Interviewer: The target is a C4-type zinc ribbon domain-containing protein from Gemmatimonadota: MHPQLALLLELQDLRTQYRELETEPRAEEVEEEHFNIDISQAKEDLAEKIADLEEALEPPVRRRYRRVAKSMNRVVAPVINGVCYGCFVSIPTAAARDQDPNEELQSCENCGRFIYILR

The starting design is a 75-residue minibinder: NDEEYIVDKLFASGQILVPAEGNQEYIDIARKWLKEAEEVLPKTGSKDYLIYLLQILRLRSEADRYEEIVKERNQ

Here is the predicted structure of the unmutated complex.
Amino acid sequence: MHPQLALLLELQDLRTQYRELETEPRAEEVEEEHFNIDISQAKEDLAEKIADLEEALEPPVRRRYRRVAKSMNRVVAPVINGVCYGCFVSIPTAAARDQDPNEELQSCENCGRFIYILR
Amino acid sequence: NDEEYIVDKLFASGQILVPAEGNQEYIDIARKWLKEAEEVLPKTGSKDYLIYLLQILRLRSEADRYEEIVKERNQ
Repeated sequence: MHPQLALLLELQDLRTQYRELETEPRAEEVEEEHFNIDISQAKEDLAEKIADLEEALEPPVRRRYRRVAKSMNRVVAPVINGVCYGCFVSIPTAAARDQDPNEELQSCENCGRFIYILR
Repeated sequence: NDEEYIVDKLFASGQILVPAEGNQEYIDIARKWLKEAEEVLPKTGSKDYLIYLLQILRLRSEADRYEEIVKERNQ
């Protein structure tokens, strides 16, 4: 997997988690009581890690990340059987016959999201 | 590396759940990967333990929601 794609995937997942702790705390409060999770500590850990990941993005990747994140609800979309599940359009992807297709940092030609290829 | 294993399972689970509405196979795959991550998590000693646990629980809740939808459509 391309190192910048791994950062983008983690960054997207952590920001989703942070947002859910901010907007729907009731479900997470049940998890805190049942699994002894300190939600306040988890939010601090998320914020710190999100900041670190954003700093680790290469400047061109970070600029695209921020542009896509501003206009779309998902920055990285899965591609399954050639279909981008961010915009639901069939797209060409790089041939990956002799390598992991996620070794290259790719974007959907239709919507501009970064892509994660599932086979 | 146990932490890398968890992160890889969380990435794959999060992505396969995107198209999982109406697809029990994708739901089952996600559940399997999340269970594998949960089994490894206590062994990591990671400073990010709480983050990984919350991600596992969030994705499991998402899989539960999609499975409920599949069951309603198949009645």

Where do they meet?

Designer: Binder helix 1 and the following loop cover target L9, P78, I80, Y85 and Y116. Binder helix 3 lies along target Q17, E20, F35, I37 and K49. Every structure and binding outcome here is a computed prediction, not a measurement.

Interviewer: Binder P19, in that loop, rests on target I80 and Y85. With P19→R, would the binder hold on more firmly?

Designer: No, far less firmly, the prediction says. No reliable pose emerges, perhaps because a flexible, charged side chain suits this hydrophobic patch poorly.

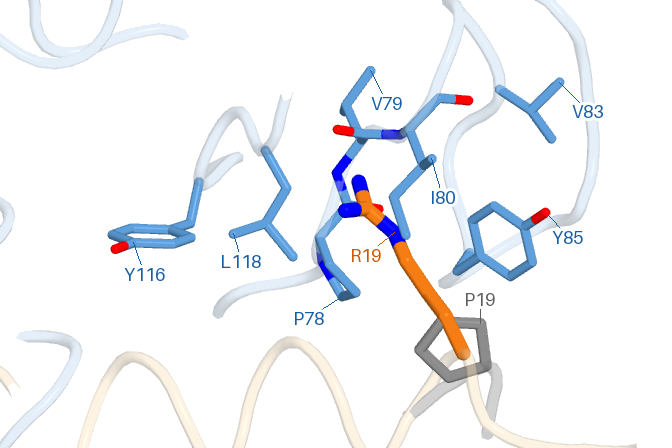
P19→R laid onto the earlier pose near target I80 and Y85, with the old side chain gray, the new orange and target residues blue. Only one of the repeated predictions is pictured each time, with dashes for its possible hydrogen bonds; the text counts only contacts that most of the models share.

Interviewer: Does P19→W, at the same spot, outperform the starting design?

Designer: No, it is predicted to underperform by far. Tryptophan touches target P78 and Y85 but leaves I80. Both substitutions suggest that proline's compact ring fits the patch or shapes the loop.

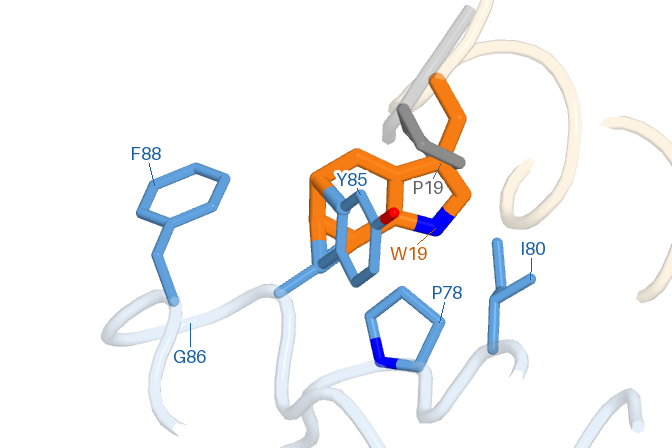
P19→W near target P78, I80 and Y85.

Interviewer: Binder F11, in helix 1, touches target M1, A6, L9 and E10. Is binding enhanced by F11→A?

Designer: Yes, predicted binding is greatly enhanced, and this mutant becomes the running best. Alanine keeps only target L9, while binder V7 gains target E10. The bulky ring may have kept the helix from settling, despite its wider contacts.

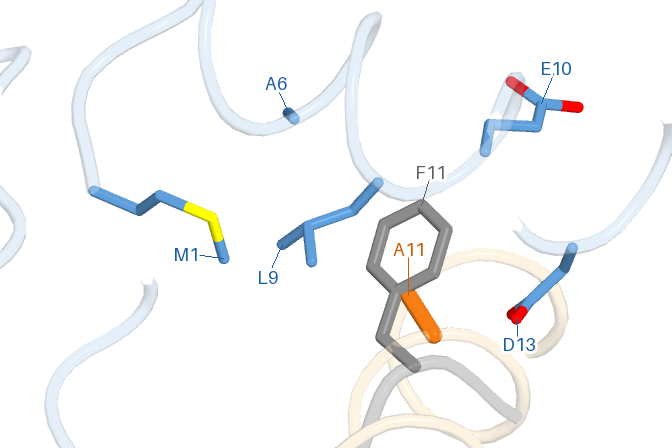
F11→A near target M1, A6, L9 and E10.

Interviewer: Binder Q55, in helix 3, has a backbone hydrogen bond with target Q17. Would Q55→N give a firmer hold?

Designer: No, the modelled hold is about as firm, so glutamine stays. Asparagine touches target Q17 and hydrogen-bonds to D13, apparently an even trade of polar contacts.

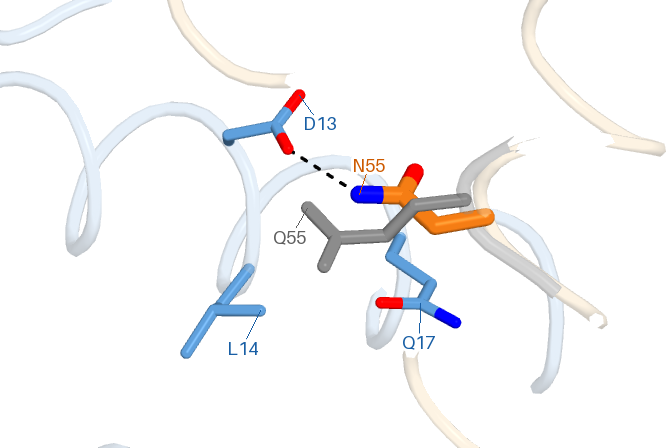
Q55→N near target D13, L14 and Q17.

Interviewer: Binder A11 touches target L9. Does A11→R outperform the running best?

Designer: No, it is predicted to underperform. Arginine reaches target M1 as well as L9, but binder V7 loses target E10. As with phenylalanine, size seems to be the obstacle.

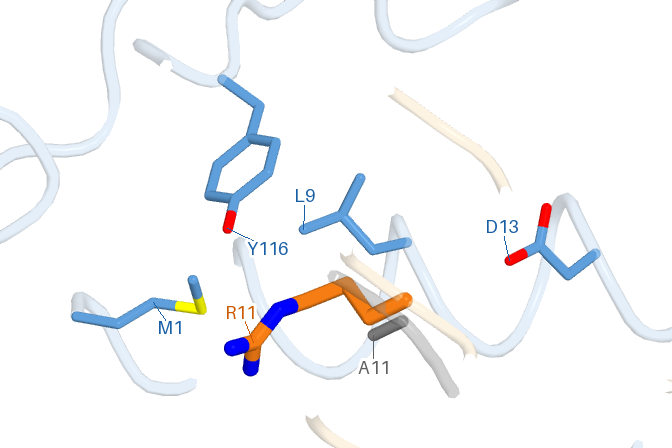
A11→R near target M1, L9 and D13.

Interviewer: Binder G14, in helix 1, only grazes target D13 and R74. Is binding enhanced by G14→S?

Designer: Yes, computed binding is enhanced, and the running best now carries F11→A + G14→S. Serine hydrogen-bonds to target D13, and binder I51 and Q55 pick up target L14. The small hydroxyl likely suits the nearby carboxylate, and replacing glycine may also steady the helix.

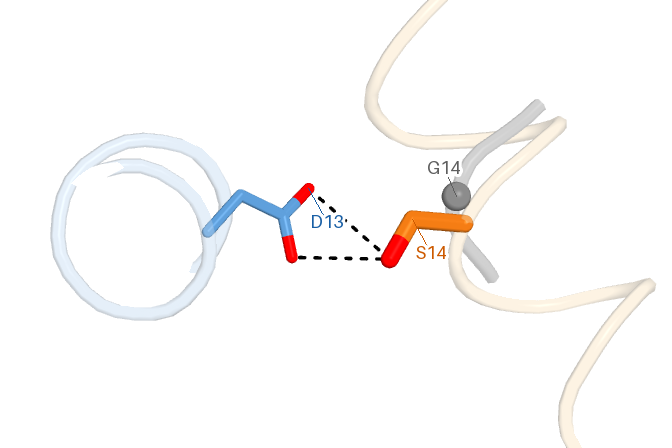
G14→S beside target D13.

Interviewer: Binder A12, also in helix 1, just brushes target Y116. With A12→L, would the binder hold on more firmly?

Designer: No, less firmly in the prediction. Leucine lies against target Y116, but binder Q15 loses target P78 and binder I16 loses target L118. The added bulk may dislodge its neighbours.

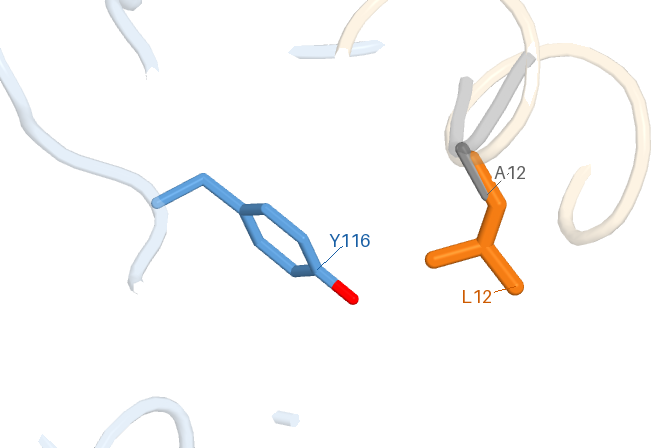
A12→L beside target Y116.

Interviewer: Binder R58, in helix 3, touches target T16 and E20 and hydrogen-bonds to Q17. Does R58→K outperform the running best?

Designer: No, they are predicted to perform alike, so arginine stays. Lysine still touches target Q17 and forms a salt bridge with E20, which plausibly offsets the lost hydrogen bond.

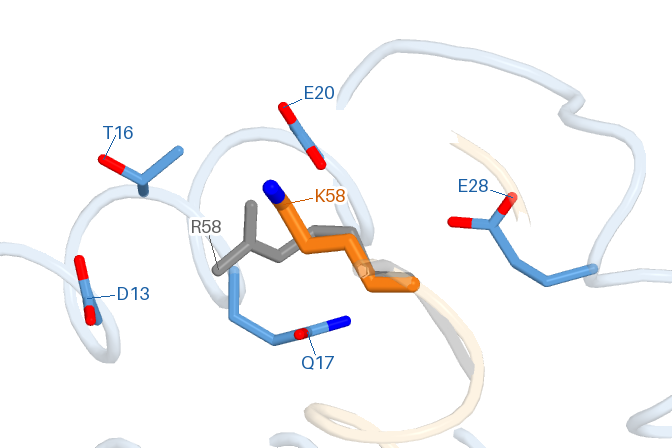
R58→K near target T16, Q17 and E20.

Interviewer: Binder V7, in helix 1, leans on target E10. Is binding enhanced by V7→G?

Designer: No, predicted binding is diminished. Glycine makes no lasting target contact. Removing the side chain probably costs both packing and helix stability.

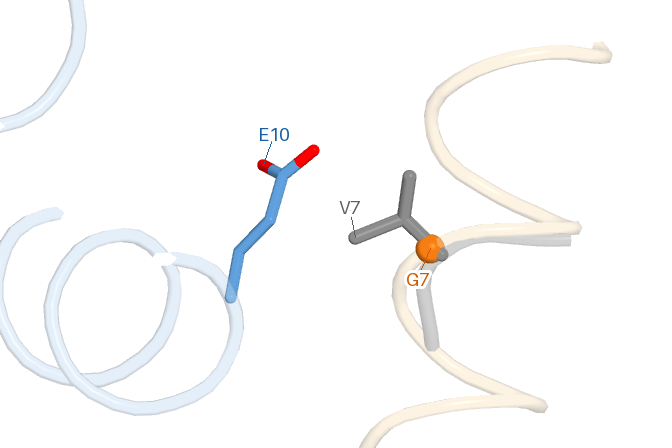
V7→G beside target E10.

Interviewer: Binder Q15, in helix 1, sits among target L9, P78 and Y116. Would Q15→Y make the hold firmer?

Designer: No, the expected hold is far weaker. Tyrosine keeps those partners, adds target V76 and hydrogen-bonds to the backbone of L9, while binder I51 loses target L14. The contacts don't explain so large a drop.

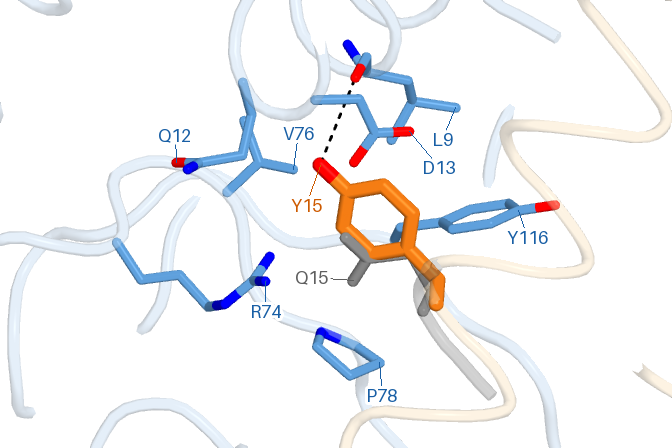
Q15→Y near target L9, V76, P78 and Y116.

Interviewer: Back at binder A12, which hardly reaches target Y116, does A12→V outperform the running best?

Designer: No, it is predicted to fall far behind. Valine meets target Y116, but binder I51 and Q55 lose target L14. As with leucine, room seems short, and valine's branching near the backbone also suits helices poorly.

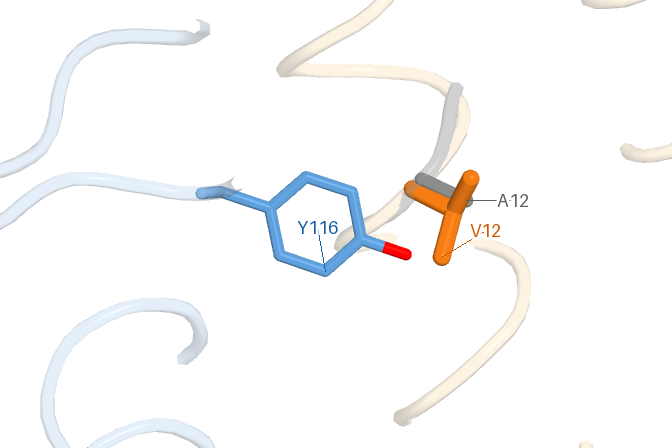
A12→V beside target Y116.

Interviewer: Binder R58 lies against target T16, Q17 and E20. Is binding enhanced by R58→D?

Designer: No, predicted binding is greatly diminished, and the binder cannot be placed reliably. Aspartate is short and probably repelled by target D13 and E20, whereas arginine and lysine offer reach and a complementary charge.

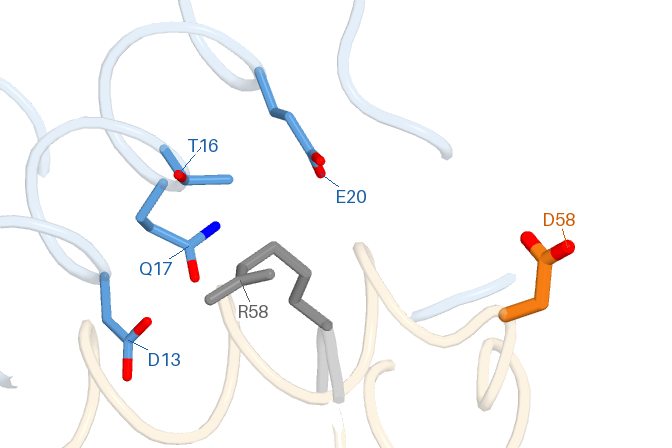
R58→D laid onto the earlier pose near target D13, T16, Q17 and E20.

Interviewer: If Q15→D replaced the glutamine beside target L9, P78 and Y116, would the binder hold on more firmly?

Designer: No, far less firmly, as modelled. Aspartate keeps target Y116 and forms a salt bridge with R74, but gives up L9 and P78. The charge pair apparently cannot make up for that packing.

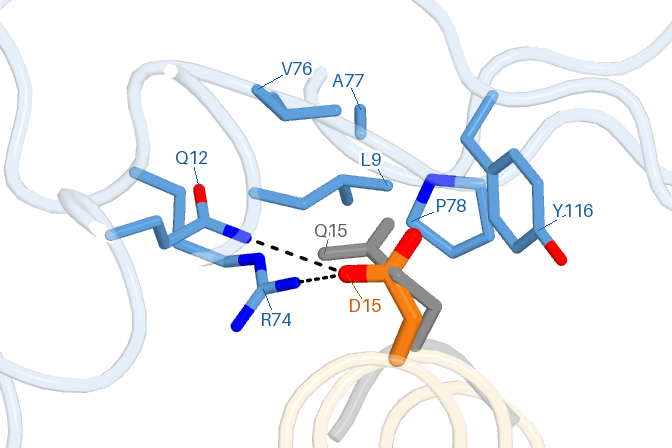
Q15→D near target L9, R74, P78 and Y116.

Interviewer: Does Q15→W, replacing the same glutamine, outperform the running best?

Designer: No, it underperforms by a wide predicted margin. Tryptophan adds target Q12, R74, V76 and A77, but binder A11, I16 and Y26 lose target L9, L118 and I80, respectively. The large ring may pry the surrounding interface apart.

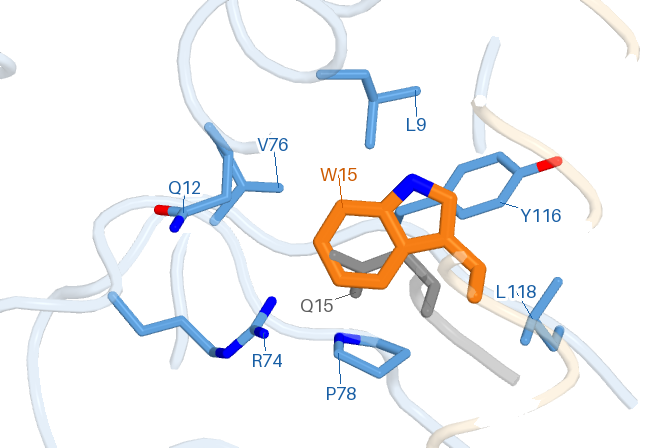
Q15→W near target L9, Q12, R74, V76, P78 and Y116.

Interviewer: And is binding enhanced by Q15→R at that position?

Designer: No, computed binding is sharply diminished. Arginine touches target M1, L9 and Y116 but misses P78, and binder V7, A11 and I16 lose contacts. Its length and charge may unseat helix 1.

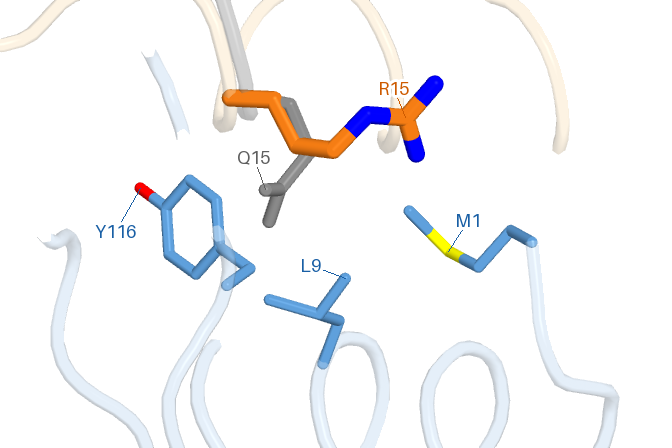
Q15→R near target M1, L9 and Y116, with the old binder laid onto the new pose.

Interviewer: Binder L54, in helix 3, rests on target Q17 and I37. Would L54→R give a firmer hold?

Designer: No, the predicted hold is less firm. Arginine keeps target Q17, but both it and binder L53 lose target I37. Binder Q55 gains hydrogen bonds to target D13 and Q17, which seemingly cannot replace the hydrophobic packing.

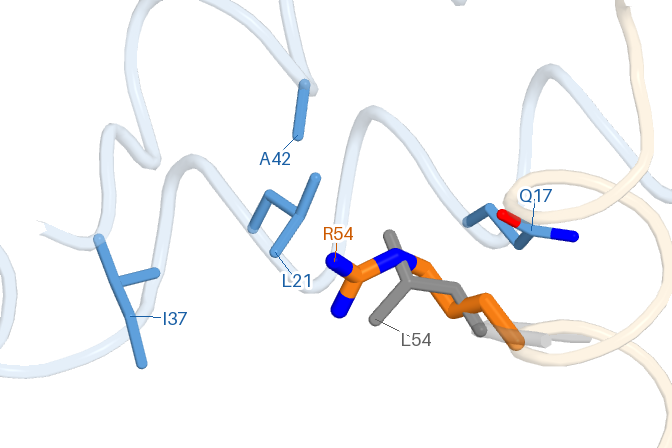
L54→R near target Q17, L21 and I37.

Interviewer: Which design is best overall?

Designer: The F11→A + G14→S mutant, predicted to bind far better than the start, with a confidently modelled interface: NDEEYIVDKLAASSQILVPAEGNQEYIDIARKWLKEAEEVLPKTGSKDYLIYLLQILRLRSEADRYEEIVKERNQ

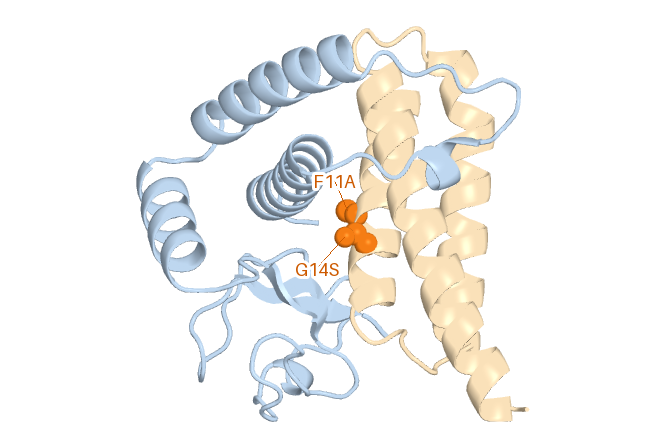
The whole final complex, with the target pale blue, the binder pale orange and the F11→A + G14→S side chains as orange spheres.

Interviewer: What does this target want from a binder?

Designer: On binder helix 1, the predictions favor small residues: alanine at 11 against target L9, alanine at 12 near target Y116, and serine at 14 bonding to target D13. They also favor keeping binder V7 against target E10, binder Q15 among target L9, P78 and Y116, and binder P19 on target I80 and Y85.

On helix 3, they favor hydrophobic leucine at 54 against target I37 and a long, positive side chain at 58 near target E20, while either glutamine or asparagine serves at 55. Binder D48, L50, I51, L53 and L57 also line the modelled interface, though their preferences are untested.

The predictions argue against bulk at binder positions 11 and 12, aromatic or charged residues at 15 and 19, glycine at 7, arginine at 54 and negative charge at 58. A side chain that gains contacts of its own can still cost its neighbours theirs, so the fit has to be judged across the whole interface.